# Editing a minibinder against a Methylobacterium DUF6883 protein

The surface covered by this binder combined an exposed β-strand, a neighboring helix and the loops around them. It belonged to a DUF6883 domain-containing protein from Methylobacterium. A strand edge offers backbone hydrogen bonds, while a helix face mainly offers side chains to pack against.

Target sequence: MSPPDWPRSWSLDPRKIDGYLLDEFHIEGGPKARFFKRFGFHLGDPLSLSSALLGHPTETSYIGETVSARGDVKLIFEGPILSPDGRNPHIRTVWRSDATGHAHFVTAVPMT

Starting binder, 80 residues: MKEMRILVIPTQYKDKKGKERIIYIVVYKIEGEKDIYAAKRNTKEALEEYLKELRELGKEYGVDEKNVKIKYEFKIADYN

In silico complex, binder last:
């Protein structure tokens, strides 16, 4: 499957890092936080997870897109995330693509 | 004083045929703005042009040239 036009830019809301993906006590995000912390991501350096997520999409990791009932396009990527401990676990990232070629981070899911 | 922080991550990797490649991941944040942004460039020339564009963007947001901070972090990646 050929990738779509590559988004020209990507963005991430850092509150998704501090308040969700690295918050072990979040009701829905806690298991994800424990996963990322196991591979060396931690709240003392939240930029490390943010930058790793922003770098996760590659042309070879693209697996497809979905379109919601409202017409929102989501791009899906699966592959290794570059982790501080070098084990580089496989994850899925989901990005909302807008009509201007920009992608907004939605979520990350461990692949187990 | 409003700052703009830019992190340039030259990432060396091997493609499917084992050839060495490099991609430049550029991450930036402007103080006072909500999101963190990124873009990717395939050559040093494209990287340098993009950094010029980011400095112009900073000016639009009221960031003086001296308050644009650039840091480099080189990485080696395995995308297999």

All structures and binding outcomes here were computed, and none was tested by experiment.

At the start, binder I36 and A38 paired with the backbone of target L12 and W10. Binder I25 and V27, on strand 2, rested against the target helix at G55 and S51, and binder Y79 lay on target T58. Each round edited the best design so far, called the baseline.

## Round 1: K40R

In silico, K40R raised affinity for the target, and it entered the baseline. On binder strand 3, lysine had touched target W6 and hydrogen-bonded to the backbone of target P57. In a shifted pose, arginine paired its backbone with target W10, packed against target W10 and L54, and bonded to the target backbone at L54 and P57. Its guanidinium group probably suited those carbonyls. Binder Y13 also reached target T58 and E59, while binder I36 lost its backbone pairing.

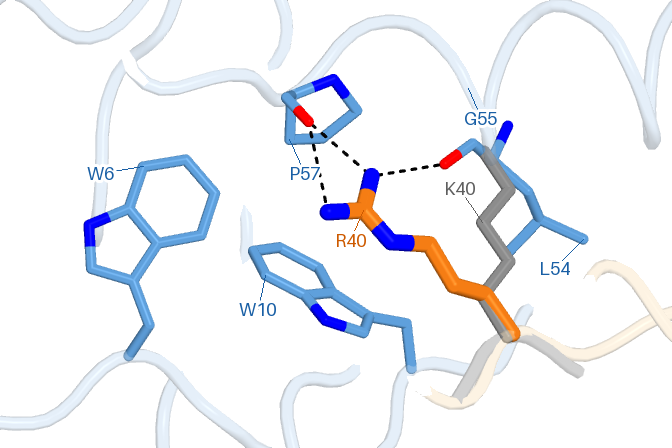
K40R near target W6, W10, L54 and P57, with the old binder laid onto the new pose, the old side chain gray, the new one orange and target residues blue. Here and below, any dashes link polar atoms that lie close in one sampled model; some don't hold up in repeat predictions, and the text doesn't count them.

## Round 2: K16Q

Predicted affinity after K16Q was essentially unchanged, so the baseline stayed. This binder loop residue gave up a backbone hydrogen bond to target T60, and binder N42 lost its pairing with target R8. Neither bond appeared critical.

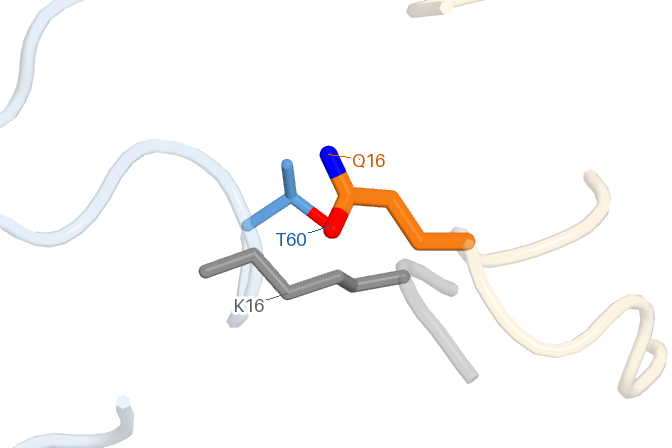
K16Q beside target T60.

## Round 3: Y79K

If Y79K were made, binding would probably be compromised, and it was set aside. In the binder's tail, tyrosine had lain against target G55, T58 and L82 and hydrogen-bonded to the G55 backbone. Lysine found no lasting contact, suggesting that a flexible, charged chain could not replace the broad ring.

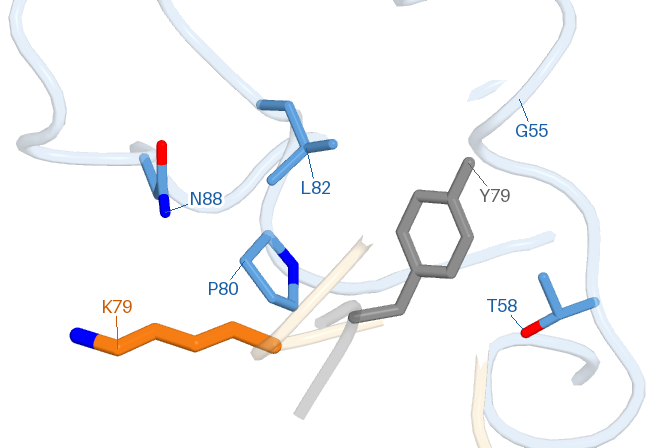
Y79K among target G55, T58, P80, L82 and N88.

## Round 4: R40F

According to the structural model, R40F greatly decreased binding, so arginine stayed. The binder could no longer be placed reliably. Phenylalanine's side chain cannot donate hydrogen bonds to target L54 and P57, and its rigid ring may also have fitted poorly.

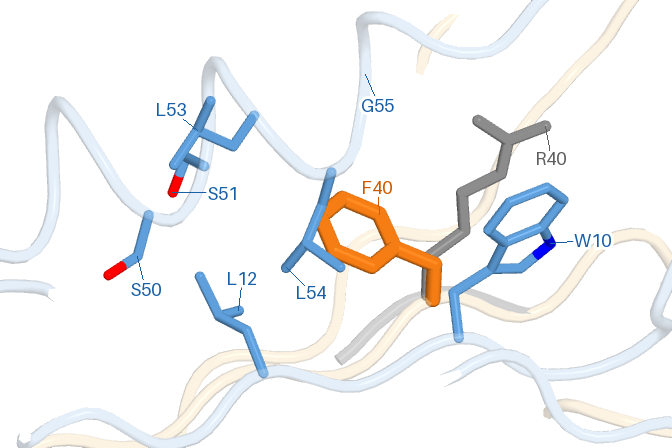
R40F laid onto the earlier pose, near target W10, L12 and L54.

## Round 5: A39F

With A39F in place, the modeled target was engaged far worse than by the baseline, and the edit was dropped. Alanine and phenylalanine both met target S11 from binder strand 3, so the contacts did not explain the loss. A bulky ring may have been hard to accommodate beside the paired strands.

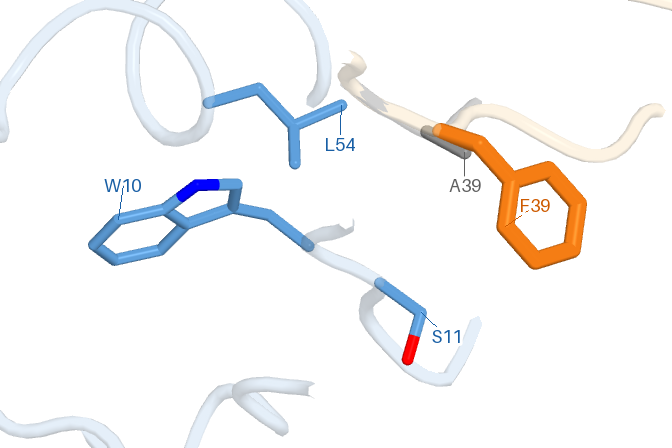
A39F near target W10, S11 and L54.

## Round 6: A39S

With A39S, predicted binding came out stronger than for the baseline, and the edit was kept. Serine still sat against target S11, while binder N42 gained contact with target R8 and binder N80 hydrogen-bonded to target T60. A small polar group plausibly suited the neighboring target serine.

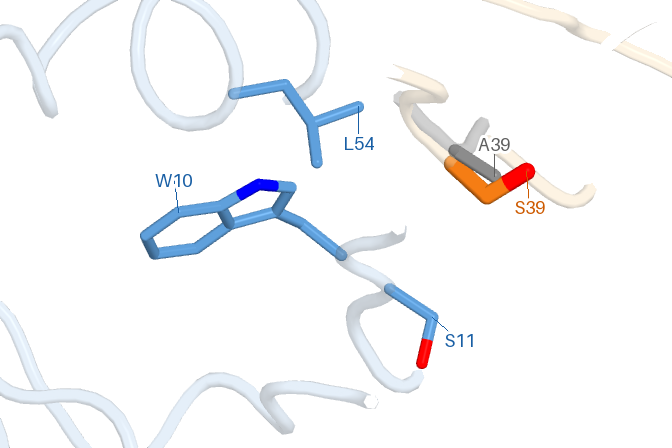
A39S near target W10, S11 and L54.

## Round 7: V27F

In silico, V27F raised affinity, and it joined the baseline. From binder strand 2, valine had by now reached only target L47, whereas phenylalanine spread across target L47, S50 and S51, probably covering the helix more fully. Binder I36 also met target L47, and binder A38 and Y79 bonded to the backbone of target L12 and G55, respectively. The contacts gained in round 6 disappeared.

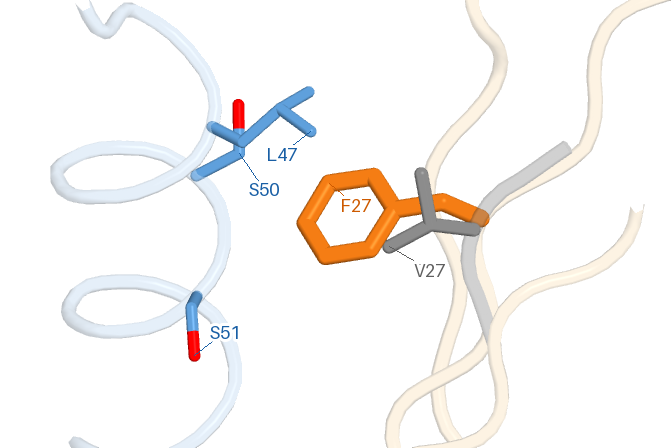
V27F beside target L47, S50 and S51.

## Round 8: A38W

Computed affinity after A38W was sharply reduced, and alanine was retained. On binder strand 3, tryptophan preserved the backbone pairing with target L12 and added packing against target L12, L47 and S50. However, binder F27 lost target S50 and S51, and binder I36 lost target L47. The indole apparently won its contacts by displacing its neighbors.

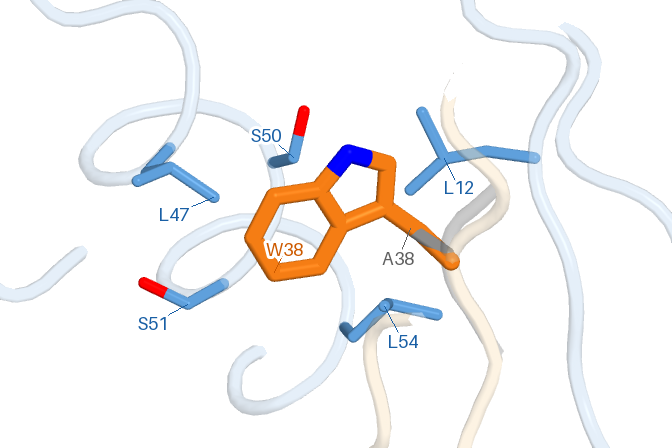
A38W among target L12, L47, S50, S51 and L54.

## Round 9: R40K

If R40K were made, binding would probably suffer, so the baseline stood. Lysine made the same kinds of contact as arginine with target W10, L54 and P57, leaving the difference unexplained. Arginine's flat, branched tip may have offered better hydrogen-bond geometry.

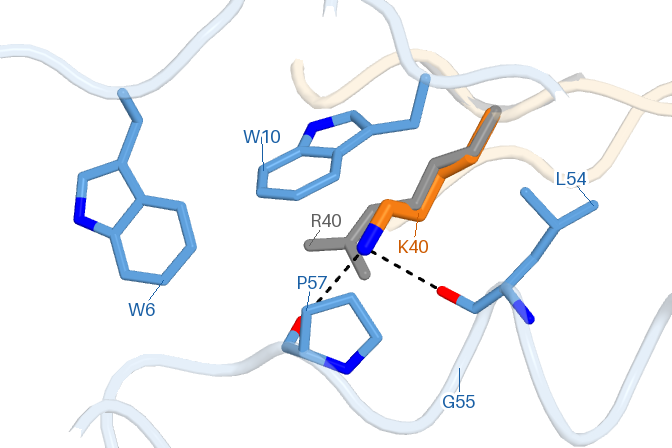
R40K near target W6, W10, L54 and P57.

## Round 10: R40Q

According to the structural model, R40Q decreased binding, and it was not kept. Glutamine held on to target W10 and L54 but lost the hydrogen bond to target P57, and binder Y79 lost its bond to target G55. The shorter, neutral side chain seemed less able to span the site.

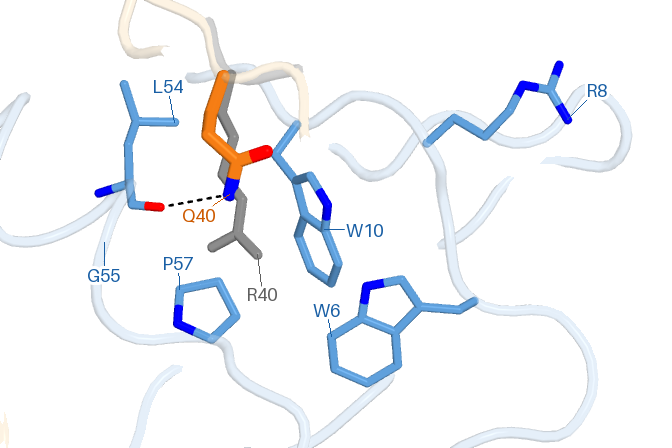
R40Q near target W6, R8, W10, L54 and P57.

## Round 11: S39Y

With S39Y in place, predicted engagement was worse than for the baseline, so serine stayed. Contact with target S11 persisted, and binder A77 even gained target L82. The contacts gave no clear cause, but alongside A39F the result suggested that aromatic bulk did not suit this position.

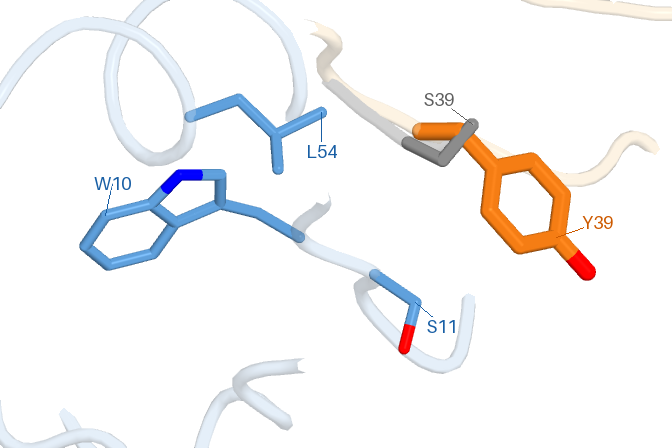
S39Y near target W10, S11 and L54.

## Round 12: I9M

With I9M, computed binding came out about equal to the baseline, which was retained. On binder strand 1, isoleucine had made no persistent target contact, and methionine only grazed target S51, presumably too lightly to matter.

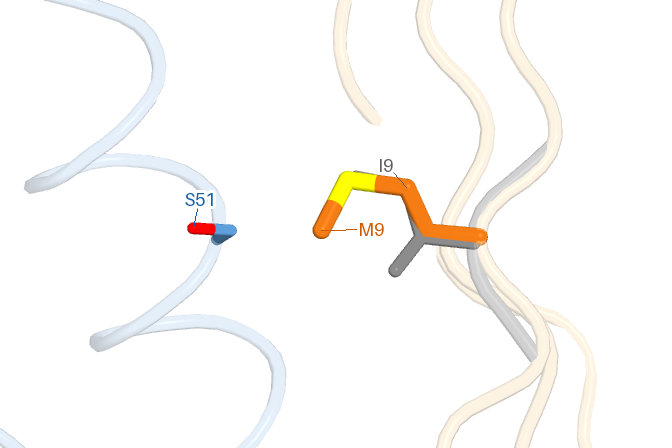
I9M beside target S51.

## Round 13: I9E + I23M + D64E

In silico, I9E + I23M + D64E raised affinity, and all three were carried forward. Binder E9 hydrogen-bonded to target S51, a natural match of carboxylate and hydroxyl that isoleucine could not offer. On binder strand 2, M23 settled against target G55, where isoleucine had only skimmed the helix. Binder loop position 64 stayed out of contact, and binder Y79 exchanged its bond to target G55 for packing against target I81. The new contacts plausibly helped, but no single edit could be credited.

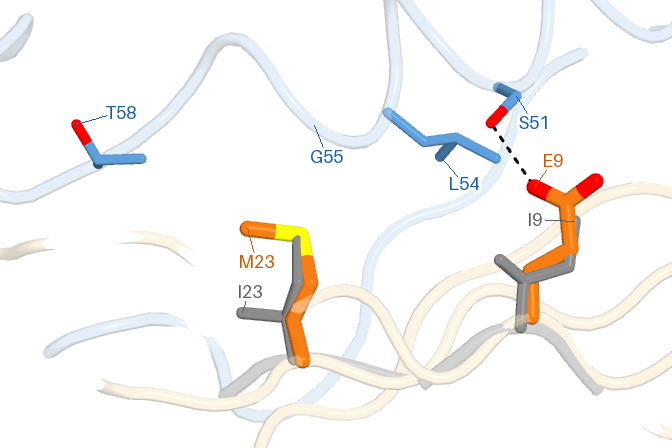
I23M and I9E near target S51, L54, G55 and T58.

## Round 14: R41I

Predicted affinity after R41I was reduced, and the edit was discarded. On binder strand 3, arginine had lain along target S9, while isoleucine only brushed target R8 and S9. Binder N42 gained bonds to target R8, but binder K16 and S39 lost their packing with target T60 and S11. The shorter, β-branched side chain may have changed how the strand sat.

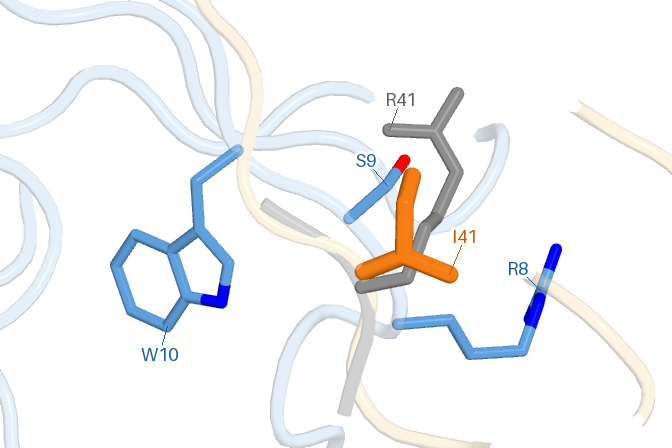
R41I beside target R8, S9 and W10.

## Round 15: M23S + A38E + N80W

If M23S + A38E + N80W were made, binding would probably be severely compromised, so none was adopted. No dependable binding pose emerged. Previously, binder M23 had covered target G55, binder A38 had paired with target L12, and binder N80 had lacked a stable partner. Placing a charge near target L12 and L47 may have been costly, although the edits could not be separated.

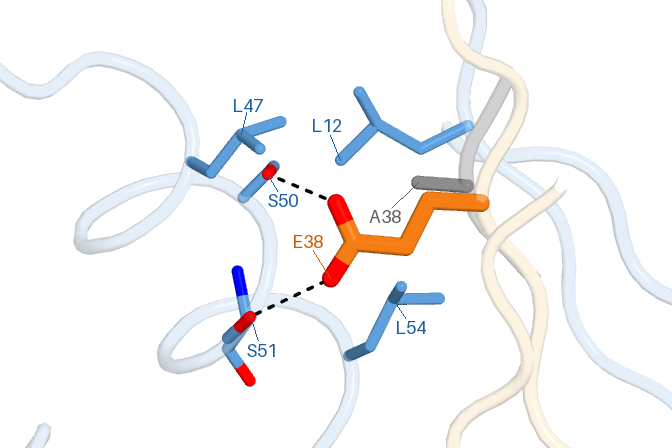
A38E among target L12, L47, S50, S51 and L54.

## Round 16: R40F

According to the structural model, R40F greatly decreased binding on this baseline too, and it was dropped. As in round 4, the binder's placement became uncertain. The intervening edits apparently could not compensate for losing arginine against target W10, L54 and P57.

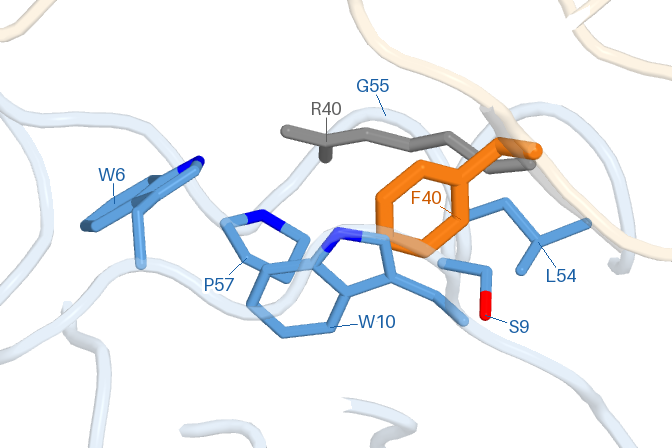
R40F laid onto the earlier pose, near target W6, W10, L54 and P57.

## Round 17: Y37I

With Y37I in place, the modeled target was engaged about as well as by the baseline, which stayed. Either side chain rested against target P14 from binder strand 3, suggesting that a nonpolar surface sufficed. Binder Y79 traded contact with target I81 for a bond to target G55.

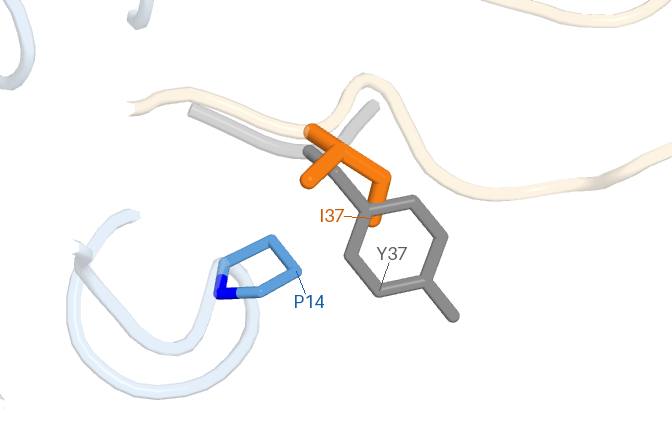
Y37I beside target P14.

## Round 18: F27W

With F27W, predicted binding came out weaker than for the baseline, so phenylalanine remained. Tryptophan kept target L47 and S51 but lost S50, and binder A38 no longer paired with target L12. Binder Y79 made the same trade as in round 17. The larger ring may have pushed the neighboring strand out of position.

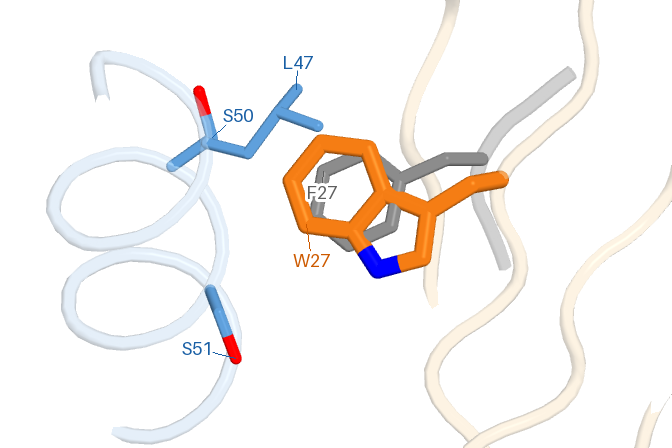
F27W beside target L47, S50 and S51.

## Round 19: M23I + Y37E + R40K

In silico, M23I + Y37E + R40K lowered affinity, and the baseline held. Binder I23 and E37 only lightly touched target G55 and P14, where their predecessors had packed. Binder K40 retained arginine's contacts, and binder R21 gained a salt bridge with target E59. R40K alone had been unfavorable earlier and looser packing may have contributed, but each edit's share was unknown.

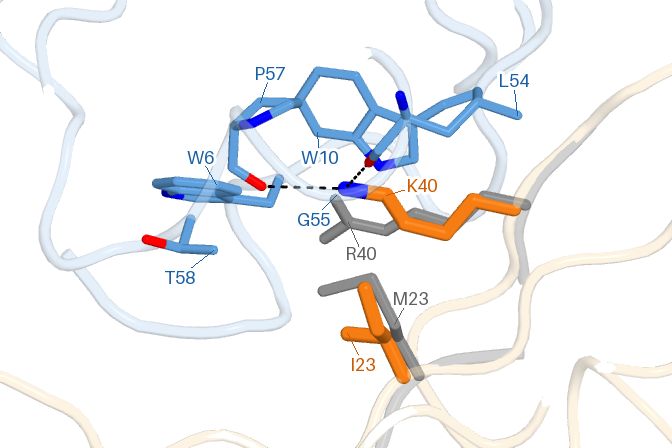
R40K and M23I near target W10, L54, G55, P57 and T58.

## The best design: I9E + I23M + V27F + A39S + K40R + D64E

The design from round 13 was the best overall. It was predicted to bind far better than the start, with a confidently modeled interface.

Final sequence: MKEMRILVEPTQYKDKKGKERIMYIVFYKIEGEKDIYASRRNTKEALEEYLKELRELGKEYGVEEKNVKIKYEFKIADYN

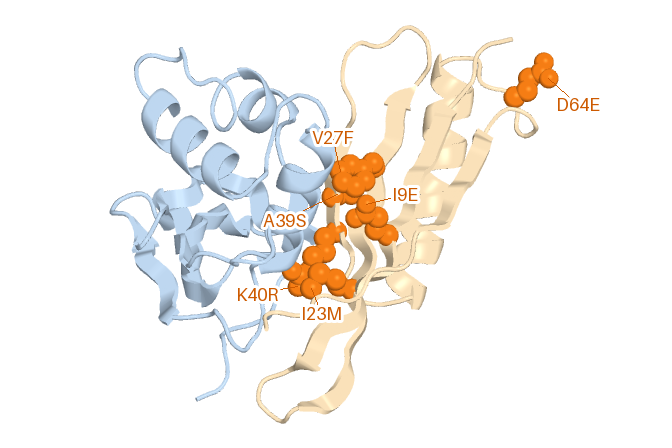
The final complex, with the target pale blue, the binder pale orange and side chains that differ from the start as orange spheres.

## What this target wants from a binder

The predictions favored a binder strand paired with the target's, through binder A38 to target L12 and binder R40 to target W10. Arginine was the best residue tried at position 40, where it also bonded to the target backbone at L54 and P57. Beside it, the models preferred a small, polar serine at binder position 39 and a long arginine at 41.

Over the target helix, they favored phenylalanine at binder position 27, with valine apparently too small and tryptophan too large. Binder E9 against target S51 and binder M23 against target G55 belonged to a favorable combination, though neither was tested alone. At the edges, binder position 79 preferred tyrosine to lysine, while positions 16 and 37 tolerated glutamine and isoleucine, respectively.

The predictions argued against aromatic bulk at binder positions 38 to 40, and against exchanging R40 even for lysine. Added contacts were no guarantee of progress, especially when neighboring residues lost theirs.